# Designing an antibody Fv against a flavin reductase like protein

The target is a flavin reductase like domain-containing protein from Bacillota.

Target sequence: MAFRKISISELSFNPFDKIGKQWMLLTGGDSSSFNTMTASWGQLGVLWNKDVFTCYIRPNRYTYGFIEKGECFTASFFGEEFRQALSFCGSNSGRDCDKVKEAGLTPAEIGGCMAFEEAELVLVCRKLYSYDLQESGFLTDDGIPEKFFSKDPYHRAYISEITGVYVKE

Starting Fv, numbered sequentially along each chain: VH: QVQLVQSGAEVVKPGASVKVSCKASGYTFTHFIIHWVRQAPGQGLEWIGSIISFLDETNYAQKFQGRATLTVDTSISTAYMELSRLRSDDTAVYYCTRPVYVGLSETLVWGKGTTVTVSS VL: DIVMTQTPLSLSVTPGQPASISCKSSQSLLTYGGYYTLSWYLQKPGQSPQSLIYKASSRISGVPDRFSGSGSGTDFTLKISRVEAEDVGVYYCGQVVADLITFGSGTKVEIK

Predicted starting complex, target first:
Amino acid sequence: MAFRKISISELSFNPFDKIGKQWMLLTGGDSSSFNTMTASWGQLGVLWNKDVFTCYIRPNRYTYGFIEKGECFTASFFGEEFRQALSFCGSNSGRDCDKVKEAGLTPAEIGGCMAFEEAELVLVCRKLYSYDLQESGFLTDDGIPEKFFSKDPYHRAYISEITGVYVKE
Amino acid sequence: QVQLVQSGAEVVKPGASVKVSCKASGYTFTHFIIHWVRQAPGQGLEWIGSIISFLDETNYAQKFQGRATLTVDTSISTAYMELSRLRSDDTAVYYCTRPVYVGLSETLVWGKGTTVTVSS
Amino acid sequence: DIVMTQTPLSLSVTPGQPASISCKSSQSLLTYGGYYTLSWYLQKPGQSPQSLIYKASSRISGVPDRFSGSGSGTDFTLKISRVEAEDVGVYYCGQVVADLITFGSGTKVEIK
Repeated sequence: MAFRKISISELSFNPFDKIGKQWMLLTGGDSSSFNTMTASWGQLGVLWNKDVFTCYIRPNRYTYGFIEKGECFTASFFGEEFRQALSFCGSNSGRDCDKVKEAGLTPAEIGGCMAFEEAELVLVCRKLYSYDLQESGFLTDDGIPEKFFSKDPYHRAYISEITGVYVKE
Repeated sequence: QVQLVQSGAEVVKPGASVKVSCKASGYTFTHFIIHWVRQAPGQGLEWIGSIISFLDETNYAQKFQGRATLTVDTSISTAYMELSRLRSDDTAVYYCTRPVYVGLSETLVWGKGTTVTVSS
Repeated sequence: DIVMTQTPLSLSVTPGQPASISCKSSQSLLTYGGYYTLSWYLQKPGQSPQSLIYKASSRISGVPDRFSGSGSGTDFTLKISRVEAEDVGVYYCGQVVADLITFGSGTKVEIK
């Protein structure tokens, strides 16, 4: 089945379920060298009169370099039957270059960026702005920095324009 | 090769809390999933929850929501399960377990279990 | 959520005779890769559970070939062609997915 480009206004899902429960693969790089990681944090919305997708990546993740250097990246969403593939991609180091093949996923260029034939929805993203979360930015005393950043680096956030939305026909 | 070494047996009073540890040995403890499962005397296996490090997420069975807390200290490769407001029916052997991949298929490596006895 | 139903709940078997355990899931366990995420575990008396079968039919290394798994869709079977004394224990079917494990109720196997 081929992918069809749709407008953002045709999207109809709860982003708390789509991102937080369904999960996604964030993929950066090009056809000669790419990498992907499983993620469940992000936002969809409007900023600077653009439809945006914001994601958060710790600098110690292998995929970080691919997304940081690339002109584009993708967020790919999958049906429940791919849960094991998403679990595998998250549990194994991206340094193992064959994890996409071992996950049984087929790399494909969608909207000019690397993604996967098996995805049900692909967001093609162009980075607009990045910033690092910092300890000084926390406005409440809820223990968030202690829970998430005492042993792990602060995330880099990427505010990105959604330049294409692709769904499987 | 990979072993999950659990803390020793606990006897606790109703209303108290217990914290069970599970140390992974033999390699660096990164990008992991740990599940917790219990088994009351004469009963089957009951899933409590999971911690998924690569998503910074914890998941709980509905029965344990609000009473169980799963945490991890990656610097010493140790996962923890804390259960609060203990009742006599919380008496069980508590196991940590983790998936091991054979291709995409998952199977489990189990800790030896920690017996928790809630005694009035 | 998926429900796993095992039958029978217990089996009493004459040594050397076959045994068969059924596991039914409330939903198909088929993956995109064409295999099933159904595993079988044995818990011997006084021990933690141990894996026997994964992908419905693949034996874990070191598991005797008298153990076989079969099935498709929602219906799965574990067979022991000739039960031996060391096979005593409780057998569980289960599915493991990253954020969830679902177990069957268990089948106790005893020697009579």

Every structure and binding verdict here comes from prediction rather than measurement.

## CDR-H2 and the light-chain loops

Tyrosine in place of VH Phe54, glutamine in place of VH Leu55 and tryptophan in place of VL Asp99: keep or toss? Toss; predicted binding is far worse. Originally, VH Phe54 rests against target Thr38, Ser87, Gly90 and Ser91, VH Leu55 covers target Trp23 and Thr38 through Ser40, and VL Asp99 forms a salt bridge with target Arg83. The variant has no reliable pose, and the blame cannot be divided.

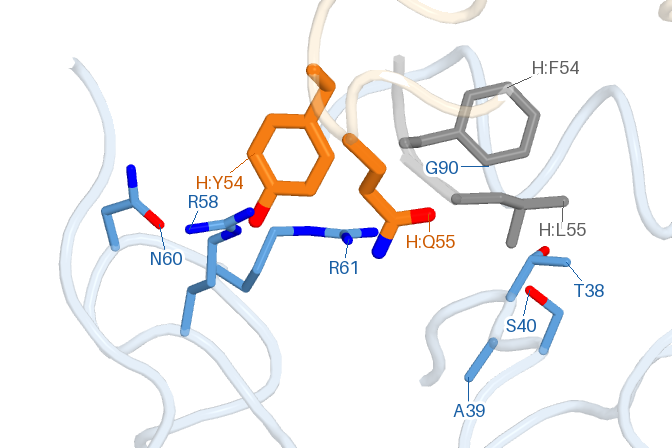
VH Phe54 to tyrosine and Leu55 to glutamine, overlaid on the earlier pose near target Thr38 and Arg61, with old side chains gray, new ones orange and the target blue. Only one of the repeated predictions is pictured each time, with dashes for its possible hydrogen bonds; the text follows the consensus of the predictions, so the two can differ.

Do methionine in place of VH Phe54, glutamate in place of VL Tyr32 and methionine in place of VL Tyr35 strengthen or weaken the complex? They weaken the modelled complex greatly, leaving its placement uncertain. VL Tyr32 lies against target Glu81 and Phe82, where glutamate might meet charge repulsion, while VL Tyr35 only grazes target Gln84.

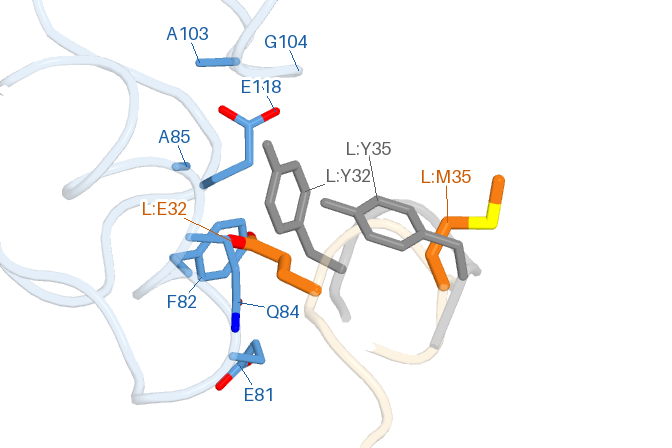
VL Tyr32 to glutamate and Tyr35 to methionine, overlaid near target Glu81, Phe82 and Gln84.

Would histidine in place of VH Leu55 make this a weaker binder? Yes, far weaker in the prediction, with no dependable pose. This substitution stands alone, so the loss belongs to it. The patch beside target Trp23 and Ala39 probably suits leucine's branched hydrocarbon better than a flat, polar ring.

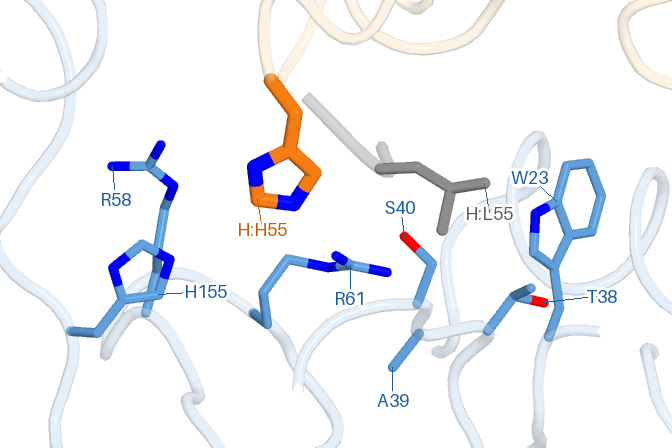
VH Leu55 to histidine, overlaid near target Trp23, Thr38, Ala39 and Ser40.

Glutamine in place of VL Thr31: keep or toss? Keep; predicted binding improves, and this becomes the working design. Threonine only brushes target Glu81 and Gln84, whereas glutamine settles against both. Its longer polar side chain seems to close a gap.

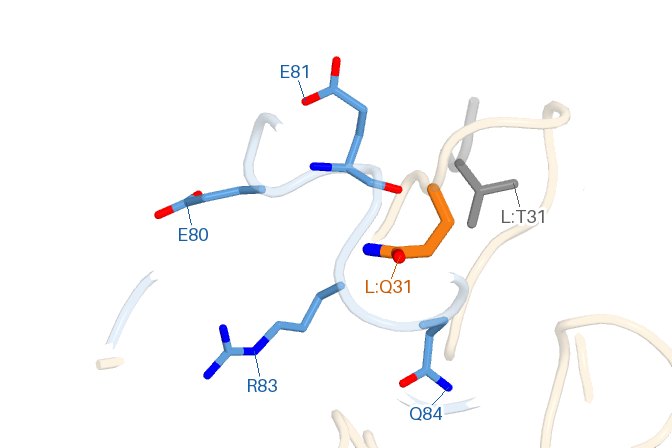
VL Thr31 to glutamine, with target Glu80, Glu81, Arg83 and Gln84.

Is the complex stronger or weaker with glutamine in place of VH Ile52, phenylalanine in place of VH Leu55 and proline in place of VL Asp99? Much weaker, by prediction, and no convincing pose emerges. All three original residues touch target Trp23, so their replacements may disrupt the packing around its ring. Proline also cannot form the salt bridge to target Arg83.

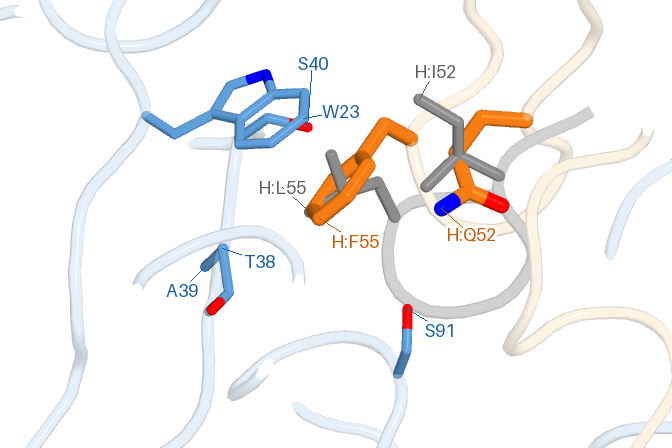
VH Leu55 to phenylalanine and Ile52 to glutamine, with target Trp23, Thr38 and Ser40.

## Around target Phe88 and Glu81

Might leucine in place of VH Ile33, glutamate in place of VH Asp56 and methionine in place of VH Leu104 weaken binding? Yes, predicted binding falls sharply, and the pose becomes uncertain. VH Ile33 is marginal to the interface, but VH Asp56 pairs with target Arg58 beside Trp41 and Phe148, and VH Leu104 meets target Phe88 and Ala103. Each substitution preserves the chemistry, which suggests that shape matters somewhere among them.

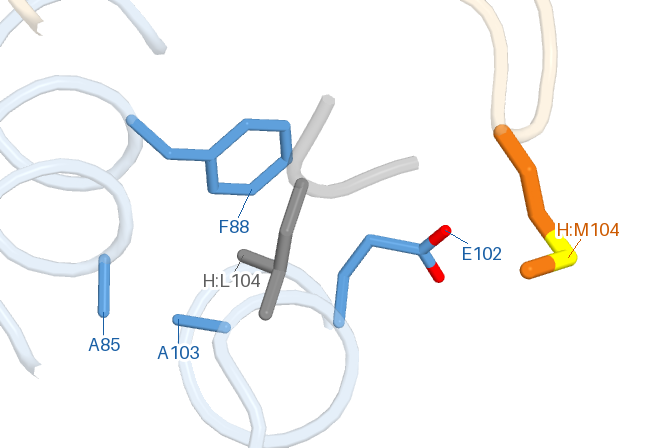
VH Leu104 to methionine, overlaid near target Phe88 and Ala103.

Aspartate in place of VH Phe54, proline in place of VH Gly103 and lysine in place of VL Tyr32: keep or toss? Toss; computed binding is far worse, without a trustworthy pose. Charges replace two well-packed aromatic rings, and proline may constrain the loop where glycine skims target Phe88. Any of these could be responsible.

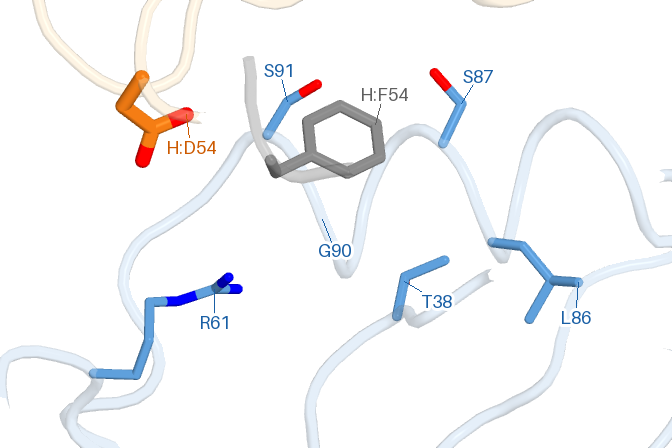
VH Phe54 to aspartate, overlaid near target Thr38, Ser87, Gly90 and Ser91.

Does tryptophan in place of VL Tyr32 strengthen or weaken the complex? Neither, as modelled, so tyrosine stays. Both residues make a backbone-to-backbone hydrogen bond with target Glu81 and lie against target Glu81, Phe82 and Glu118. Tryptophan adds a hydrogen bond to the backbone of target Gly104, with no evident benefit.

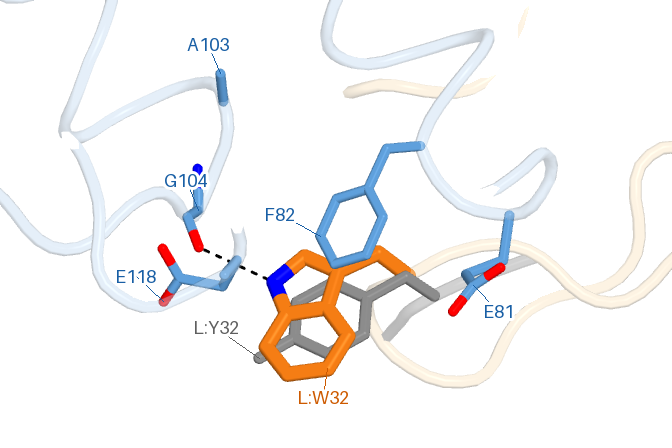
VL Tyr32 to tryptophan, with target Glu81, Phe82, Gly104 and Glu118.

## CDR-H3, CDR-L3 and the target helix

Is the binder weaker with methionine in place of VH Glu57, phenylalanine in place of VH Tyr101 and serine in place of VH Glu106? Not weaker; it is predicted to be stronger, and all three join the working design. Methionine leans on target Trp23, which glutamate hardly reached. Phenylalanine trades tyrosine's hydrogen bond to target Ser87 for packing, while retaining target Phe88 and Ser91.

Serine loosens the contact with target Gln84, though the VH Leu104 backbone now hydrogen-bonds to that residue. VH His31 loses a hydrogen bond to target Arg61. Better nonpolar packing may outweigh these losses, but no substitution is isolated.

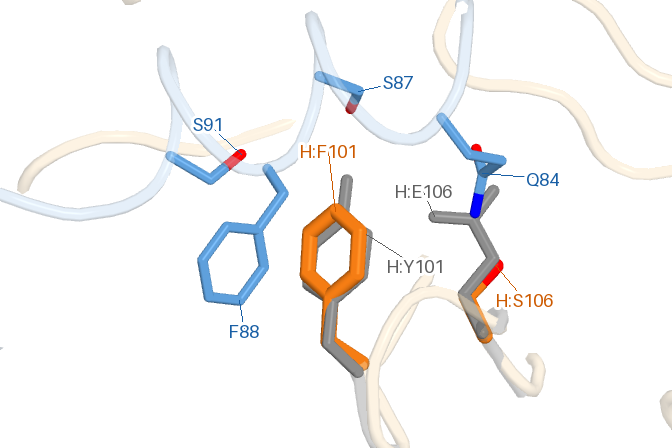
VH Tyr101 to phenylalanine and Glu106 to serine, with target Gln84, Ser87, Phe88 and Ser91.

Aspartate in place of VH Thr58, glutamine in place of VH Ser106 and tyrosine in place of VL Val97: keep or toss? Keep all three in the working design; computed binding improves. Aspartate forms a salt bridge with target Lys147, where threonine had no lasting contact. Glutamine reaches far enough to hydrogen-bond with target Gln84, and tyrosine takes over valine's contact with target Arg83. Target Gln84 also gains VL Thr37 as a neighbour but loses a hydrogen bond to the VL Ala98 backbone. The new polar pairings plausibly help, though the credit belongs to the set.

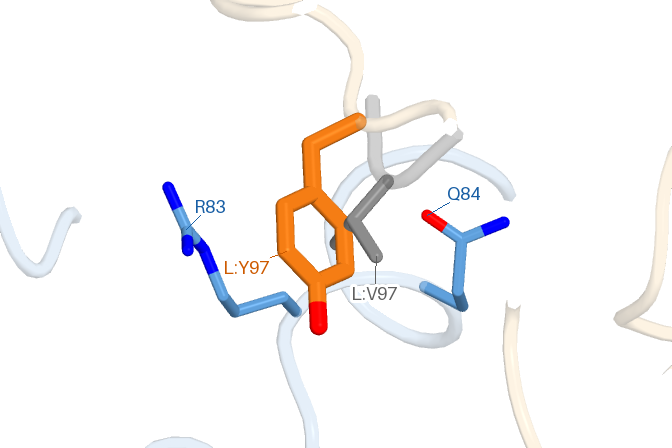
VL Val97 to tyrosine, with target Arg83 and Gln84.

Do tyrosine in place of VH Phe54, leucine in place of VH Gly103 and arginine in place of VL Tyr97 strengthen or weaken the complex? They weaken it in the model. Tyrosine retains most of phenylalanine's contacts and hydrogen-bonds to the backbone of target Ser87, so it need not destroy the pose. Leucine, like glycine, only skims target Phe88. Arginine pairs with target Glu80 but sits close to target Arg83, and repulsion there may offset the gain.

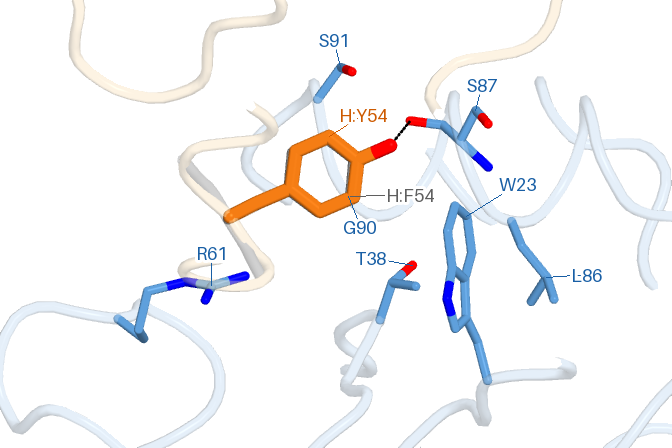
VH Phe54 to tyrosine, with target Thr38, Arg61, Ser87 and Gly90.

Would leucine in place of VH Phe101, arginine in place of VL Tyr97 and tyrosine in place of VL Asp99 make a weaker binder? Yes, a far weaker one, by prediction. Leucine gives up the ring's packing on target Ser87 and Phe88 and hardly reaches Ser91. Arginine again pairs with target Glu80, while tyrosine touches target Trp23 and Arg83 without aspartate's salt bridge. Those lost interactions probably outweigh the new pairing.

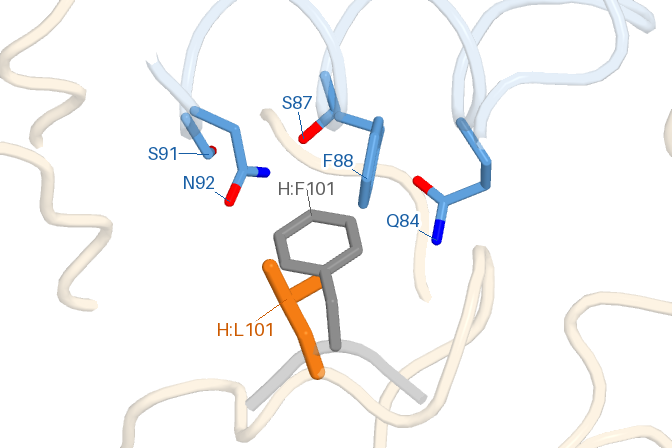
VH Phe101 to leucine, with target Ser87, Phe88, Ser91 and Asn92.

## CDR-L1 and CDR-H2

Tryptophan in place of VL Tyr32, on the updated working design: keep or toss? Either; predicted binding is about the same, and tyrosine remains. Tryptophan again hydrogen-bonds to the backbone of target Gly104, but this time packs less against target Glu81.

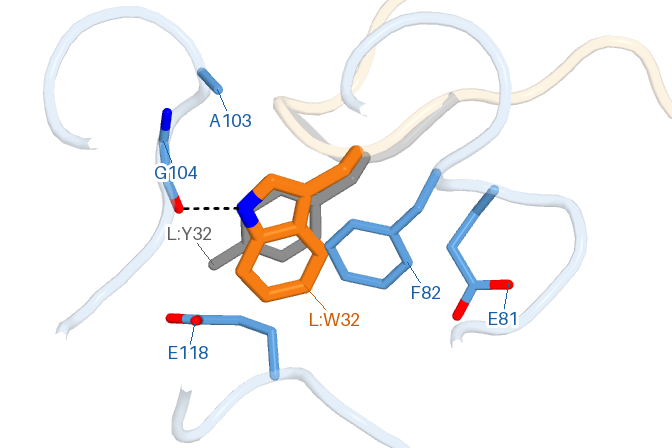
VL Tyr32 to tryptophan, beside target Glu81, Phe82 and Gly104.

Do threonine in place of VH Phe54, tryptophan in place of VH Asp58 and tyrosine in place of VL Gln31 strengthen or weaken the complex? They weaken the computed complex greatly. Threonine hydrogen-bonds to the backbone of target Gly90 but loses the ring's packing. Tryptophan lies against target Lys147 and Phe148 without a salt bridge. Tyrosine makes no lasting contact where glutamine hydrogen-bonded to the backbone of target Glu80, Arg83 and Gln84. VH Phe101 and Leu104 also lose contacts, suggesting a wider shift.

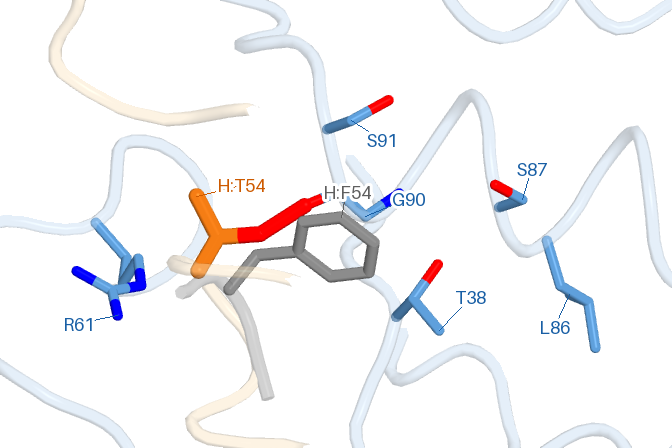
VH Phe54 to threonine, with target Thr38, Arg61 and Gly90.

Might isoleucine in place of VH Phe54, aspartate in place of VH Gly103 and asparagine in place of VL Asp99 make this a weaker binder? Yes, predicted binding is far weaker, with no settled pose. Isoleucine lacks the flat ring, aspartate brings charge near target Phe88, and neutral asparagine cannot form the salt bridge with target Arg83. Their effects cannot be separated.

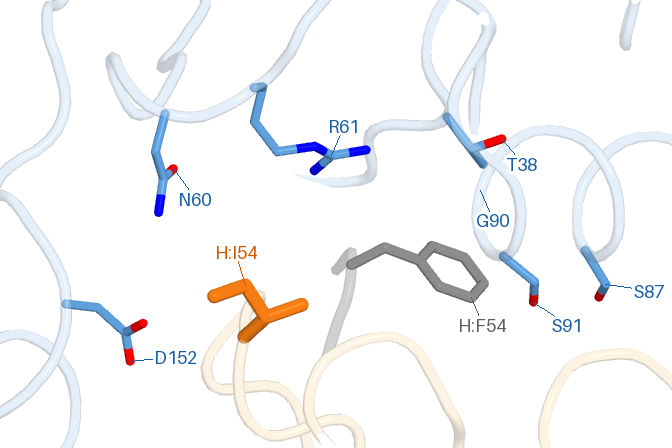
VH Phe54 to isoleucine, overlaid near target Thr38, Ser87, Gly90 and Ser91.

## What this target wants

The best design carries VH Met57, Asp58, Phe101 and Gln106, with VL Gln31 and Tyr97. It has a confidently modelled interface and far better predicted binding than the start.

Its sequence: VH: QVQLVQSGAEVVKPGASVKVSCKASGYTFTHFIIHWVRQAPGQGLEWIGSIISFLDMDNYAQKFQGRATLTVDTSISTAYMELSRLRSDDTAVYYCTRPVFVGLSQTLVWGKGTTVTVSS VL: DIVMTQTPLSLSVTPGQPASISCKSSQSLLQYGGYYTLSWYLQKPGQSPQSLIYKASSRISGVPDRFSGSGSGTDFTLKISRVEAEDVGVYYCGQVYADLITFGSGTKVEIK

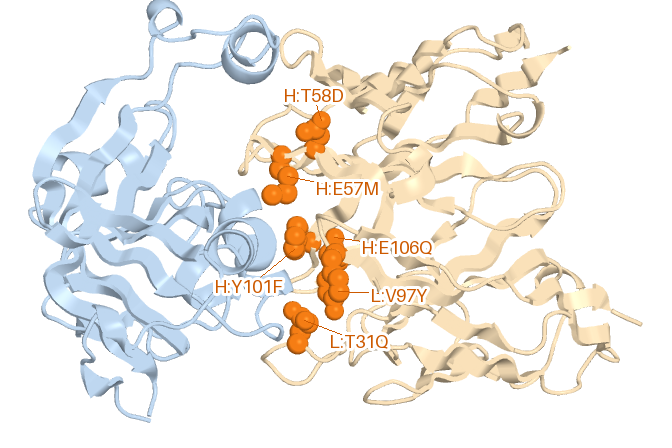
The final complex, with the target pale blue, the binder pale orange and side chains that differ from the start as orange spheres.

The predictions favor nonpolar side chains around target Trp23 (VH Ile52, Leu55 and Met57) and along target Ser87 to Ser91 (the rings of VH Phe54 and Phe101, plus VH Leu104). At VL 32, beside target Phe82, tyrosine and tryptophan serve about equally.

They also favor long, neutral polar side chains near target Gln84, namely VL Gln31 and VH Gln106. Aspartates at VH 56, 58 and 73 and VL 99 pair with target Arg58, Lys147, Lys151 and Arg83, respectively.

The clearest thing to avoid is histidine at VH 55. Every variant replacing VH Phe54 or VL Asp99, or putting arginine at VL 97 or a charge at VL 32, also fares worse in the predictions, although always alongside other substitutions.